Our target is a bacterial DNA-(apurinic or apyrimidinic site) lyase.

Target sequence: MGPEPLSVDFTADYLHDALCGSKRSVKTALMDSRIVVGVGNIYANEALFHCGIAPQRPAGALSREEWKRVTESVIRVLQQAIRKGGTTLNDFRNGLGEPGFFQADLAVYDQEEQPCRRCGRPICRVVLQGRSTFYCPVCQK

Starting minibinder: QNLRLKGRVLNRLRRRGMEEQYAALRAFFAEIFRANGVDFEAGLRQVAAEEEEEDEADFLDEIRDFLNIYREHQRLQ

Predicted complex (target, then binder):
């Protein structure tokens, strides 16, 4: 029912207008196929980390500029996962500097209590609408 | 690494008899981990020994994410 995230119809303006006034969390809204098709729990969590948005934020409270960051992050996370075979790779900044493209796969998903790659704070887990939600409480507002 | 997550998904697919999805994702995951020098088969054995309580909603969402990524990756071939 909603657009695919890699289509021209998936835009910040679309999301802002579709979710205006919504009291649902932004994370729950991204997983709603009537809003956008093809974003599941892994990549909703990852996208929100990479754009610095707290998953609990009411979707209707996000500004158009915040939706720009969310939209761009969803697209980038999915494009990277598709190209890298289901892996979201960092640009060789995760540690040893070794040759190759081996990196920590996911930044937050399934990483409860592991240190955040950006700030070192332990990753938190909460349940939103029956789904595990992982986030950094320092990096995501 | 996220070998534990991928292994968990694979084990659950096999238990549910979802053989086509299991075969596709196992091959997809194994190739990526082999290219990265990860002992994929040893990791799968450890995950099977450490199996956790299943969260059905999370599992279904994880399958959808990985199958969508797999299908889109195949289109780039």
């Amino acid at each position: 029912m909603g657009p695919e995230p890699l289509s021209v119809d998936f835009t910040a303006d679309y999301l802002h207008d579709a979710l205006c006034g919504s009291k649902r969390s932004v994370k729950t809204a991204l997983m709603d196929s009537r809003i956008v098709v093809g974003v599941g729990n892994i990549y909703a969590n990852e996208a929100l980390f990479h754009c610095g948005i707290a998953p609990q934020r009411p979707a209707g409270a996000l500004s158009r500029e915040e939706w720009k960051r969310v939209t761009e992050s969803v697209i980038r996370v999915l494009q990277q996962a598709i190209r890298k075979g289901g892996t979201t790779l960092n640009d060789f900044r995760n540690g040893l500097g070794e040759p190759g493209f081996f990196q920590a796969d996911l930044a937050v998903y399934d990483q409860e209590e592991q240190p955040c790659r950006r700030c070192g704070r332990p990753i938190c887990r909460v349940v939103l609408q029956g789904r595990s939600t992982f986030y950094c409480p320092v990096c995501q507002k | 690494q996220n070998l534990r997550l991928k292994g968990r998904v694979l084990n659950r697919l096999r238990r549910r008899g979802m053989e086509e999805q299991y075969a596709a994702l196992r091959a997809f995951f194994a190739e990526i981990f082999r290219a990265n020098g990860v002992d994929f088969e040893a990791g799968l054995r450890q995950v099977a020994a450490e199996e956790e309580e299943e969260d059905e909603a999370d599992f279904l969402d994880e399958i959808r994410d990985f199958l969508n990524i797999y299908r889109e990756h195949q289109r780039l071939q």

Every structure and outcome here is a computed prediction, and none has been measured.

The first design makes three swaps in the binder: Asn2→Ser, Arg8→Pro and Glu72→Val. Asn2 rests against the target's Asp105 and Leu106, Arg8 forms a salt bridge with its Asp110, and Glu72 touches its Ile82. Together, the swaps are predicted to make binding far worse, and no reliable pose emerges. Proline cannot make the salt bridge and may disrupt the first helix, though we can't separate the three effects.

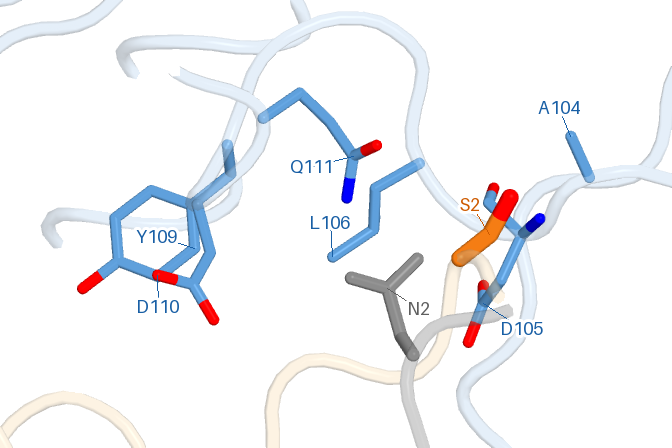
Asn2→Ser, overlaid on the earlier pose near the target's Asp105 and Leu106, with the old side chain gray, the new one orange and target residues blue. Dashes in these pictures mark polar contacts in a single prediction; the text counts only contacts that most of the models share.

Next come Phe28→Asp and Glu72→Gly. Phe28, in the second helix, lies against the target's Gly85, and Glu72, in the fourth, against its Ile82. Should these swaps be adopted, the target is expected to be held far more weakly. The binder's placement becomes uncertain. A charge in place of a ring, or a flexible glycine within a helix, could each unsettle the fold.

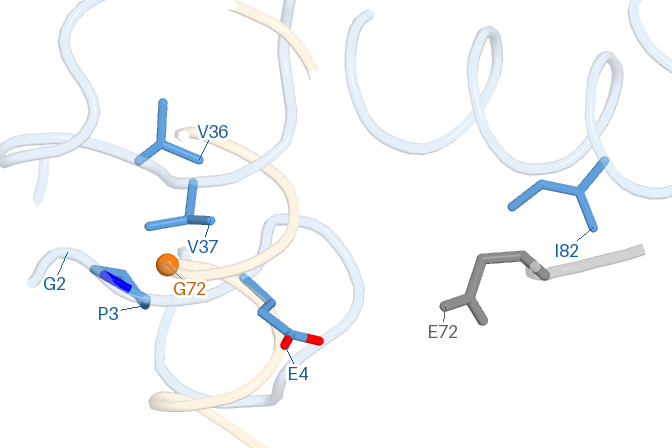
Glu72→Gly, overlaid on the earlier pose near the target's Val37 and Ile82.

Now take Arg8→Lys, Asp58→Phe and Ile69→Leu. Arg8 pairs with the target's Asp110, Asp58 hydrogen-bonds to its Ser132, and Ile69 nestles against its Tyr43, Ala81 and Ile82. For this variant, the predicted strength of binding shrinks sharply, with no dependable pose. Phenylalanine cannot make aspartate's hydrogen bonds, so I suspect that swap, although the two milder ones may contribute.

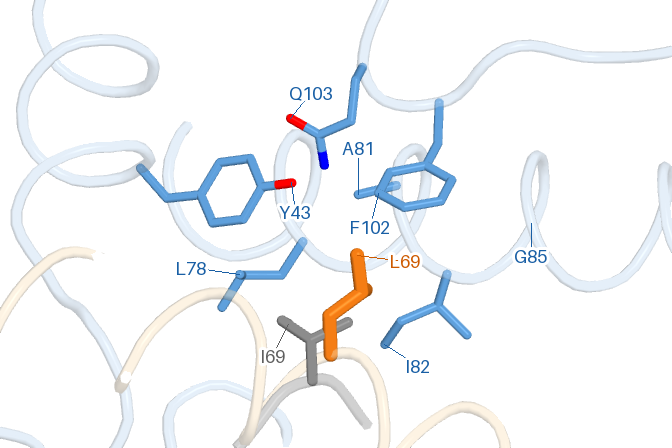
Ile69→Leu beside the target's Tyr43, Ala81 and Ile82.

Staying on the fourth helix, we have Glu62→Leu, Asn68→Lys and Ile69→Trp. Glu62 touches the target's Ile42 and hydrogen-bonds to its Tyr109, Asn68 grazes its Gly38, and Ile69 sits by its Tyr43. This form is predicted to perform far worse than the running best, still our starting sequence. It finds no convincing placement. Leucine gives up a hydrogen bond, and tryptophan may be too bulky.

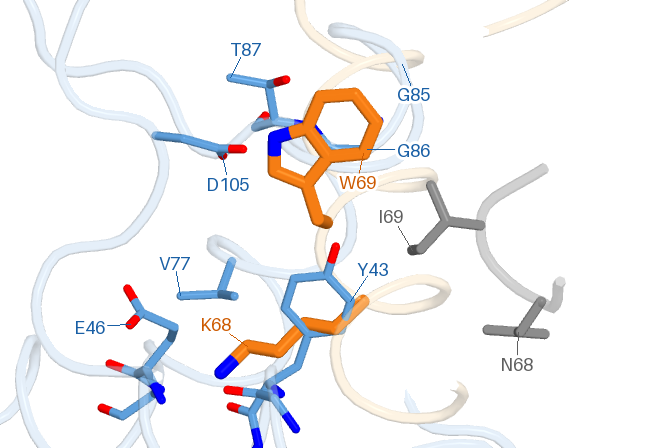
Ile69→Trp and Asn68→Lys, overlaid on the earlier pose near the target's Ile42, Tyr43 and Gly85.

What about Asn68→Thr alone, where the asparagine only brushes the target's Gly38? The short version: likely far worse binding. The pose becomes unreliable, and so slight a contact doesn't explain why.

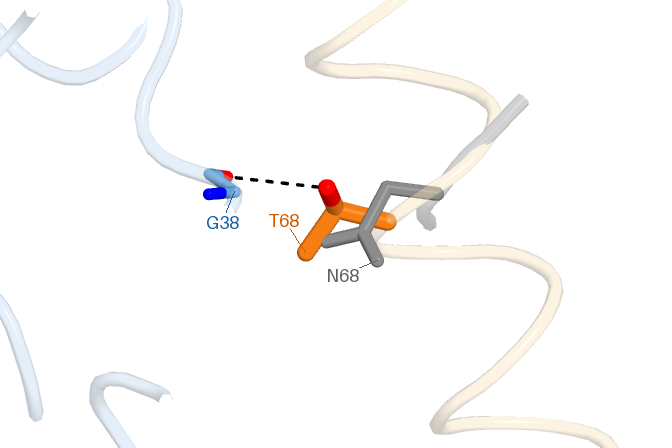
Asn68→Thr beside the target's Gly38.

Then there's Asn36→Arg, at a second-helix position with no lasting hold on the target. This swap is predicted to make the binder bind worse. Again we get no trustworthy pose, and there is no lost contact to blame.

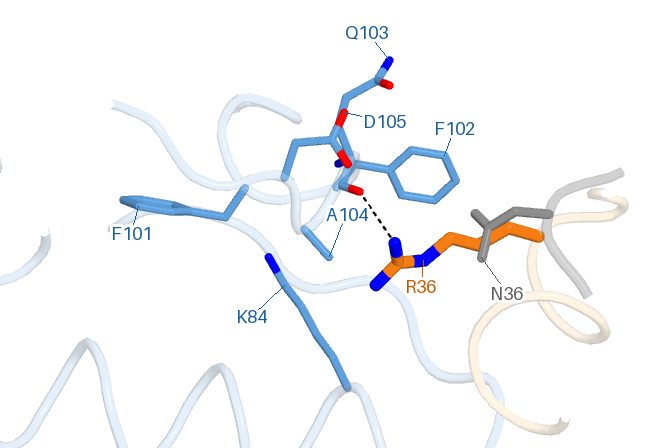
Asn36→Arg near the target's Phe102 and Asp105.

We turn to Asp61→Thr. The aspartate, in the fourth helix, lies against the target's Met31 and Asn41 and forms a salt bridge with its Arg131. Should threonine be adopted, we expect the target to be held far more weakly. No clear pose results. The salt bridge is no longer possible, but threonine's branched shape may also fit poorly here.

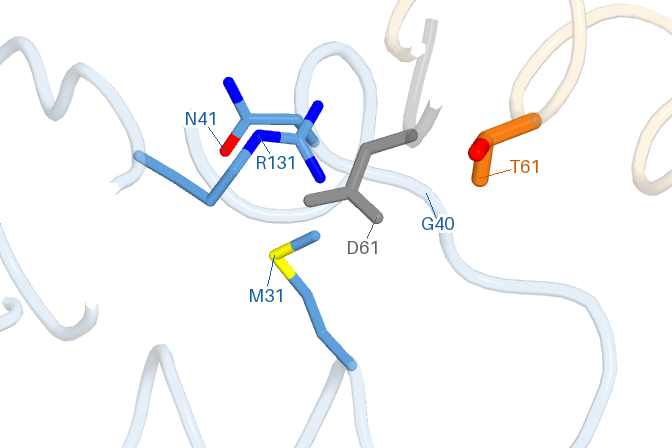
Asp61→Thr among the target's Met31, Asn41 and Arg131.

The next design combines Asp61→Ser with Glu72→Leu, replacing the partner of the target's Arg131 and a neighbor of its Ile82. For this variant, the predicted strength of binding grows, and it becomes the running best. Ser61 hydrogen-bonds to the backbone of the target's Asn41, and Leu72 stays against its Ile82. The binder's Asp65 gains a hydrogen bond to the backbone of the target's Tyr43, while Arg4 loses its salt bridge to the target's Asp110. So the Arg131 pairing is dispensable here. Small serine may fit where threonine doesn't, and leucine suits a hydrophobic neighbor, but neither can claim the credit alone.

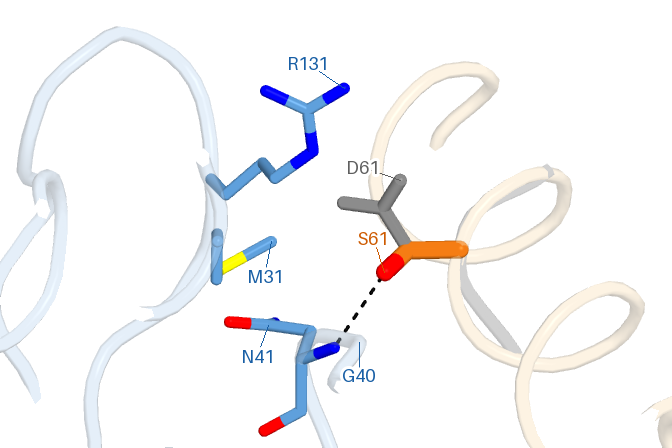
Asp61→Ser among the target's Met31, Asn41 and Arg131.

From there we try Lys6→Pro, Ala57→Glu and Ser61→Asp. Lys6 has no steady partner, Ala57 skims the target's Gly130 and Arg131, and Ser61 bonds to the backbone of its Asn41. This form is predicted to perform far worse than the running best, and its placement is unresolved. The starting design accommodates Asp61, so proline in the first helix or the added acid at 57 seems a likelier cause.

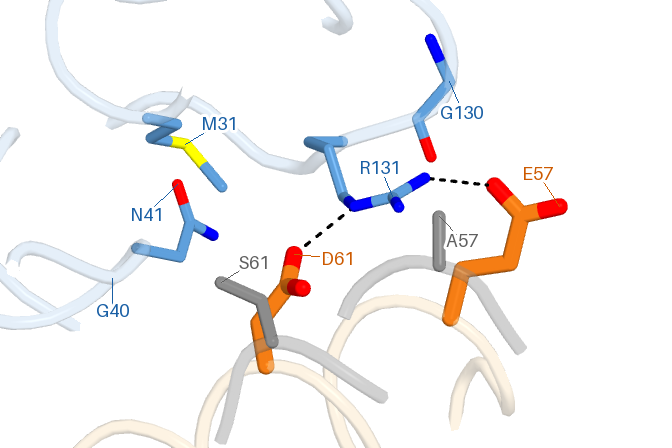
Ser61→Asp and Ala57→Glu near the target's Asn41, Gly130 and Arg131.

Now consider Glu62→Ile. The glutamate lies against the target's Ile42 and Tyr109 and hydrogen-bonds to that tyrosine. The short version: likely far worse binding, with no credible pose. Like leucine earlier, isoleucine offers hydrophobic surface but cannot accept a hydrogen bond, which suggests that the polar tip matters.

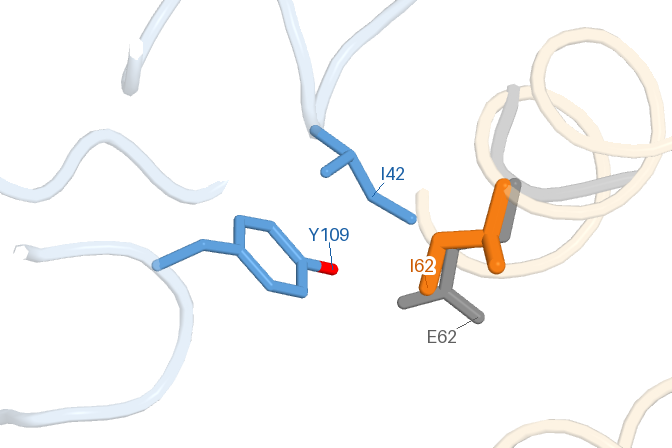
Glu62→Ile beside the target's Ile42 and Tyr109.

Here are three aromatic swaps: Ala57→Tyr, Arg64→Trp and Asp65→Trp. Ala57 grazes the target's Gly130 and Arg131, Arg64 sits near the like charge of that arginine, and Asp65 hydrogen-bonds to the target's backbone from Gly40 through Tyr43. These are predicted to make binding far worse, and no pose is well supported. Backbone NH groups at the start of a helix are a classic site for a carboxylate, so losing Asp65 is my leading suspect.

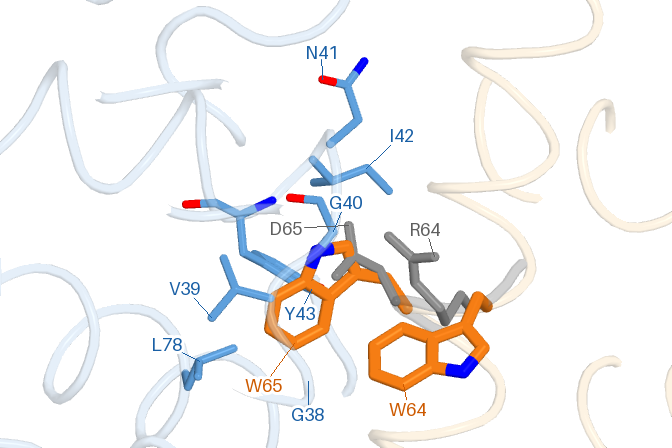
Asp65→Trp and Arg64→Trp, overlaid on the earlier pose near the target's Gly38 through Tyr43.

A related design has Leu5→Phe, Ala57→Tyr and Asp65→Tyr. Leu5 touches the target's Ile42 and Tyr109, Ala57 lies at the edge of its Arg131, and Asp65 grips its backbone around Asn41. Should these be adopted, the target is expected to be held far more weakly. The pose is again uncertain. A ring probably cannot stand in for Asp65, but both designs also carry Tyr57, so the cause isn't isolated.

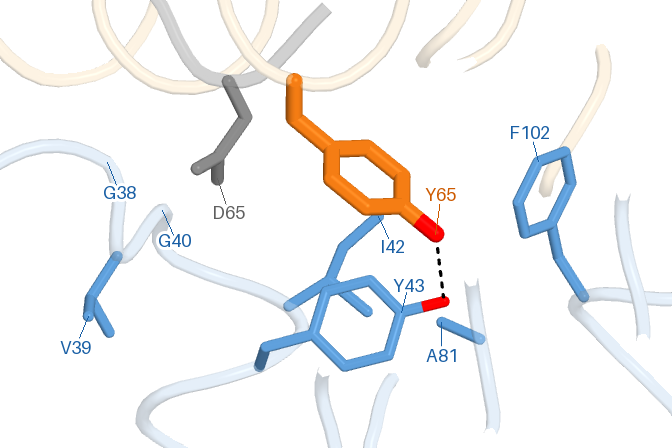
Asp65→Tyr near the target's Gly40, Ile42 and Tyr43.

We revisit Asn36→Arg in the current running best, where the asparagine touches the target's Leu89. For this variant, the predicted strength of binding stays about the same, and the swap isn't kept. Arg36 reaches the target's Phe102 and forms a salt bridge with its Asp105. Perhaps this merely offsets the contact it replaces. Notice that the same swap fares differently in a different background.

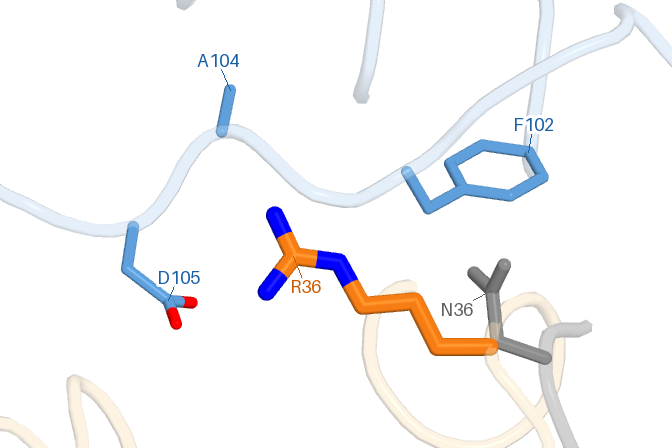
Asn36→Arg near the target's Phe102 and Asp105, with the old binder overlaid on the new pose.

Next is Phe28→Val, at the ring that lies against the target's Gly85. This form is predicted to perform worse than the running best. The pose shifts, and Val28 meets the target's Phe101 and Phe102. The binder's Asn2 and Lys6 gain hydrogen bonds to the target's backbone, and Arg4 regains its salt bridge, while Asn36 leaves the target's Leu89. The large ring may help seat the binder, and the new contacts apparently don't compensate.

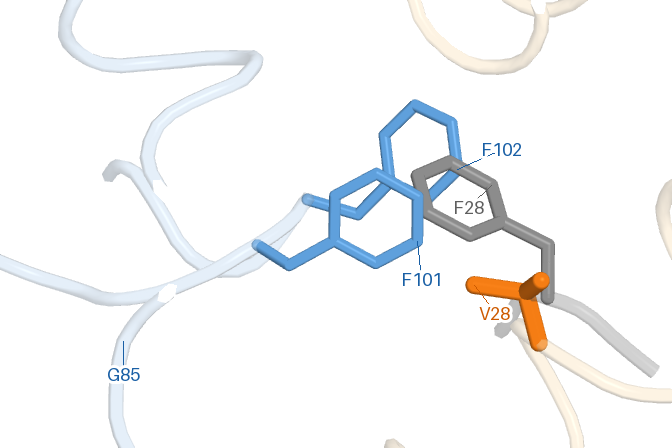
Phe28→Val near the target's Gly85, Phe101 and Phe102.

Now Phe40→Leu, in the third helix, where the residue makes no steady contact with the target. The short version: likely better binding, and this becomes the running best. Leu40 has no steady contact either, and Asn36 loses touch with the target's Leu89. The contacts don't explain the gain, though the binder's own packing may be involved.

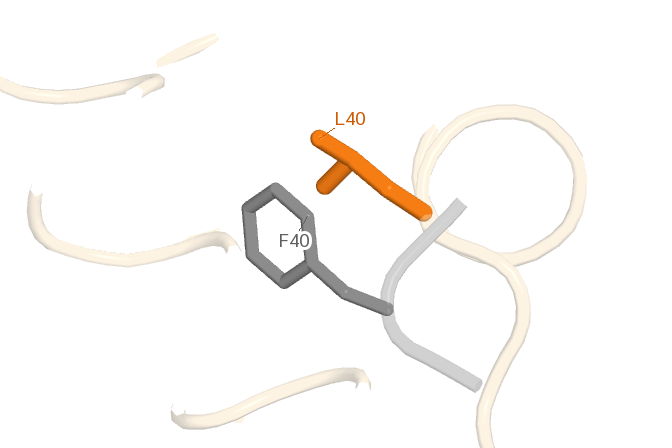
Phe40→Leu, with no target residue close enough to be drawn.

Back on the fourth helix, we try Arg64→Tyr. By now the arginine has no stable partner on the target. The swap is predicted to make the binder bind better, and we carry it forward. Tyr64 lies along the target's Gly38, Val39 and Gly40 and hydrogen-bonds to the Gly38 backbone, while the binder's Ser61 settles against the target's Asn41. Glycines leave the backbone exposed, which plausibly suits a flat ring with a hydroxyl.

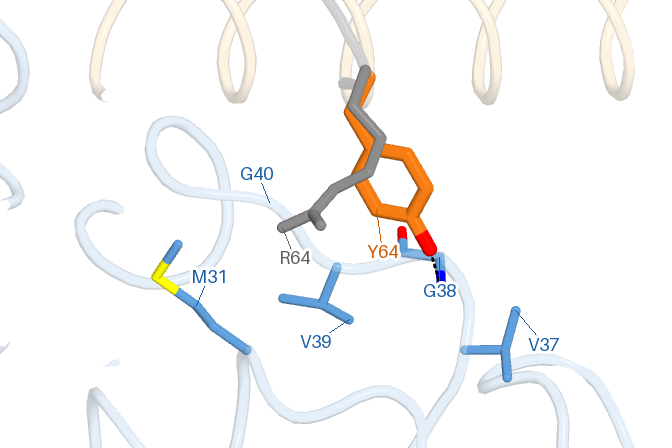
Arg64→Tyr beside the target's Gly38, Val39 and Gly40.

Then come Asn2→Ala, Phe66→Tyr and Asn68→Thr. Asn2 touches the target's Ala104 and Leu106, Phe66 touches its Ile42, and Asn68 now hydrogen-bonds to the backbone of its Gly38. Should these be adopted, the target is expected to be held more tightly, so this is the new running best. Ala2 meets the target's Phe102 and Ala104, Tyr66 reaches its Gly86 as well as Ile42, and Thr68 stays against its Gly38 without the hydrogen bond. The binder's Leu3, Arg4 and Lys6 also engage the target's Phe102, Asp110 and Gly85 backbone, respectively. A better-seated N-terminus may be the reason, though no single swap is isolated. Thr68, so costly on its own in the starting design, is at least tolerated here.

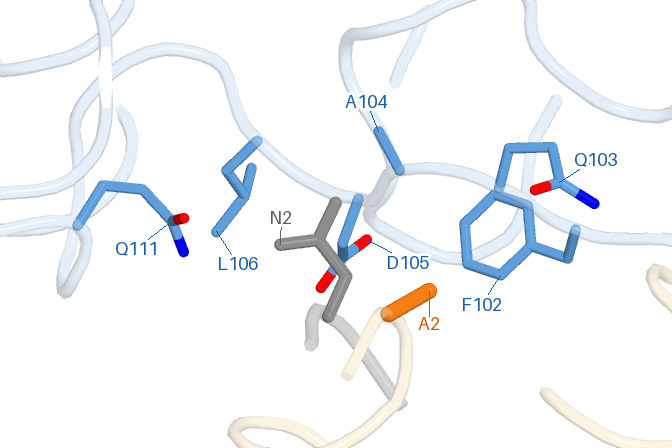
Asn2→Ala near the target's Phe102, Ala104 and Leu106.

Now Tyr64→Thr replaces the ring that covers the target's Gly38 through Gly40. For this variant, the predicted strength of binding shrinks greatly. Thr64 makes no lasting contact, and the binder's Leu3, Lys6 and Ser61 lose contacts too. Threonine has a hydroxyl, but probably lacks the reach and flat surface to use this loop.

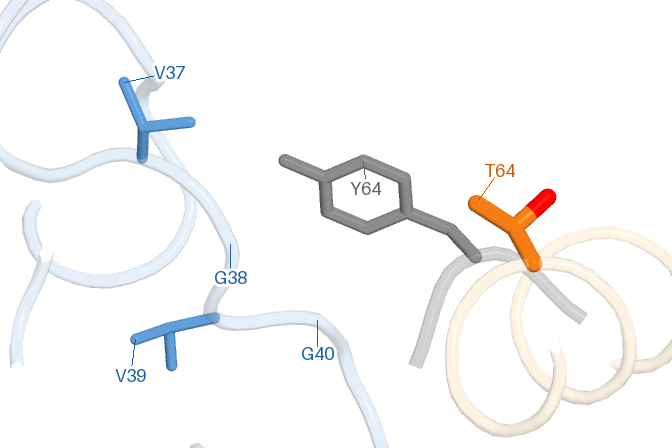
Tyr64→Thr beside the target's Gly38, Val39 and Gly40.

Take Val47→Ala, in a loop, with Tyr70→Leu, in the fourth helix. Neither original residue steadily touches the target. This form is predicted to perform worse than the running best. The replacements don't engage it either, yet the binder's Ala2, Leu3 and Lys6 lose contacts with the target's Ala104, Phe102 and Gly85. The smaller side chains may loosen the binder's own structure and so move its N-terminus.

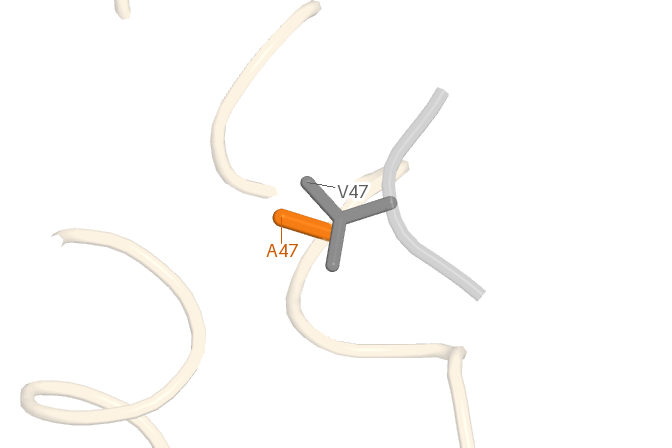
Val47→Ala, with no target residue close enough to be drawn.

That leaves our best design carrying Asn2→Ala, Phe40→Leu, Asp61→Ser, Arg64→Tyr, Phe66→Tyr, Asn68→Thr and Glu72→Leu. It is predicted to bind far better than the start, with a confidently modelled interface.

Final sequence: QALRLKGRVLNRLRRRGMEEQYAALRAFFAEIFRANGVDLEAGLRQVAAEEEEEDEADFLSEIYDYLTIYRLHQRLQ

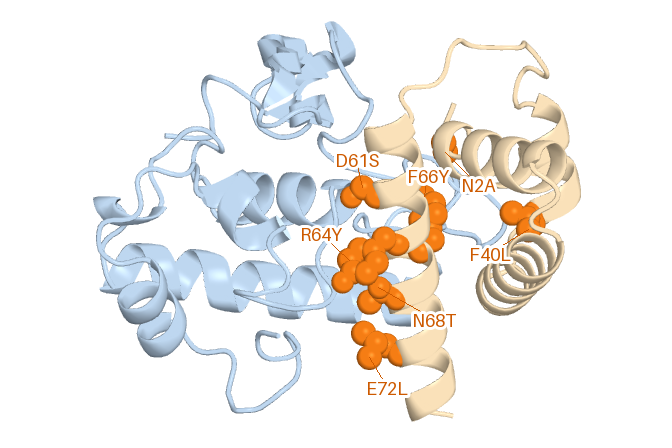
The final complex, with the target pale blue, the binder pale orange and side chains that differ from the start as orange spheres.

So what does this target want? The predictions favor a fourth helix laid along the target's Gly38 through Tyr43, with polar groups that meet the exposed backbone: a small serine at 61, a tyrosine at 64 and an aspartate at 65. They favor keeping Glu62 for the target's Tyr109 and Asp58 for its Ser132. Hydrophobic side chains complete that face, with Tyr66 on the target's Ile42, and Ile69 and Leu72 on its Ile82. Single swaps give the clearest support for Glu62 and Tyr64, while much of the rest comes from contacts and combined swaps.

Around that helix, the modelled complex uses the binder's Arg4 and Arg8 for the target's Asp110, Lys6 for its Asp105, and Leu5 for its Ile42 and Tyr109. The binder's Phe28 covers the target's Gly85, and nonpolar residues at 2, 3, 33 and 38 gather around its Phe102. Away from the interface, leucine is favored over phenylalanine at 40.

The predictions argue against threonine at 61 or 64, a purely hydrophobic residue at 62 and a smaller one at 28. Less directly, they argue against rings at 57, 58 or 65, proline in the first helix, and trimming 47 and 70 together. And as positions 36 and 68 show, they favor judging each swap in the design that will carry it.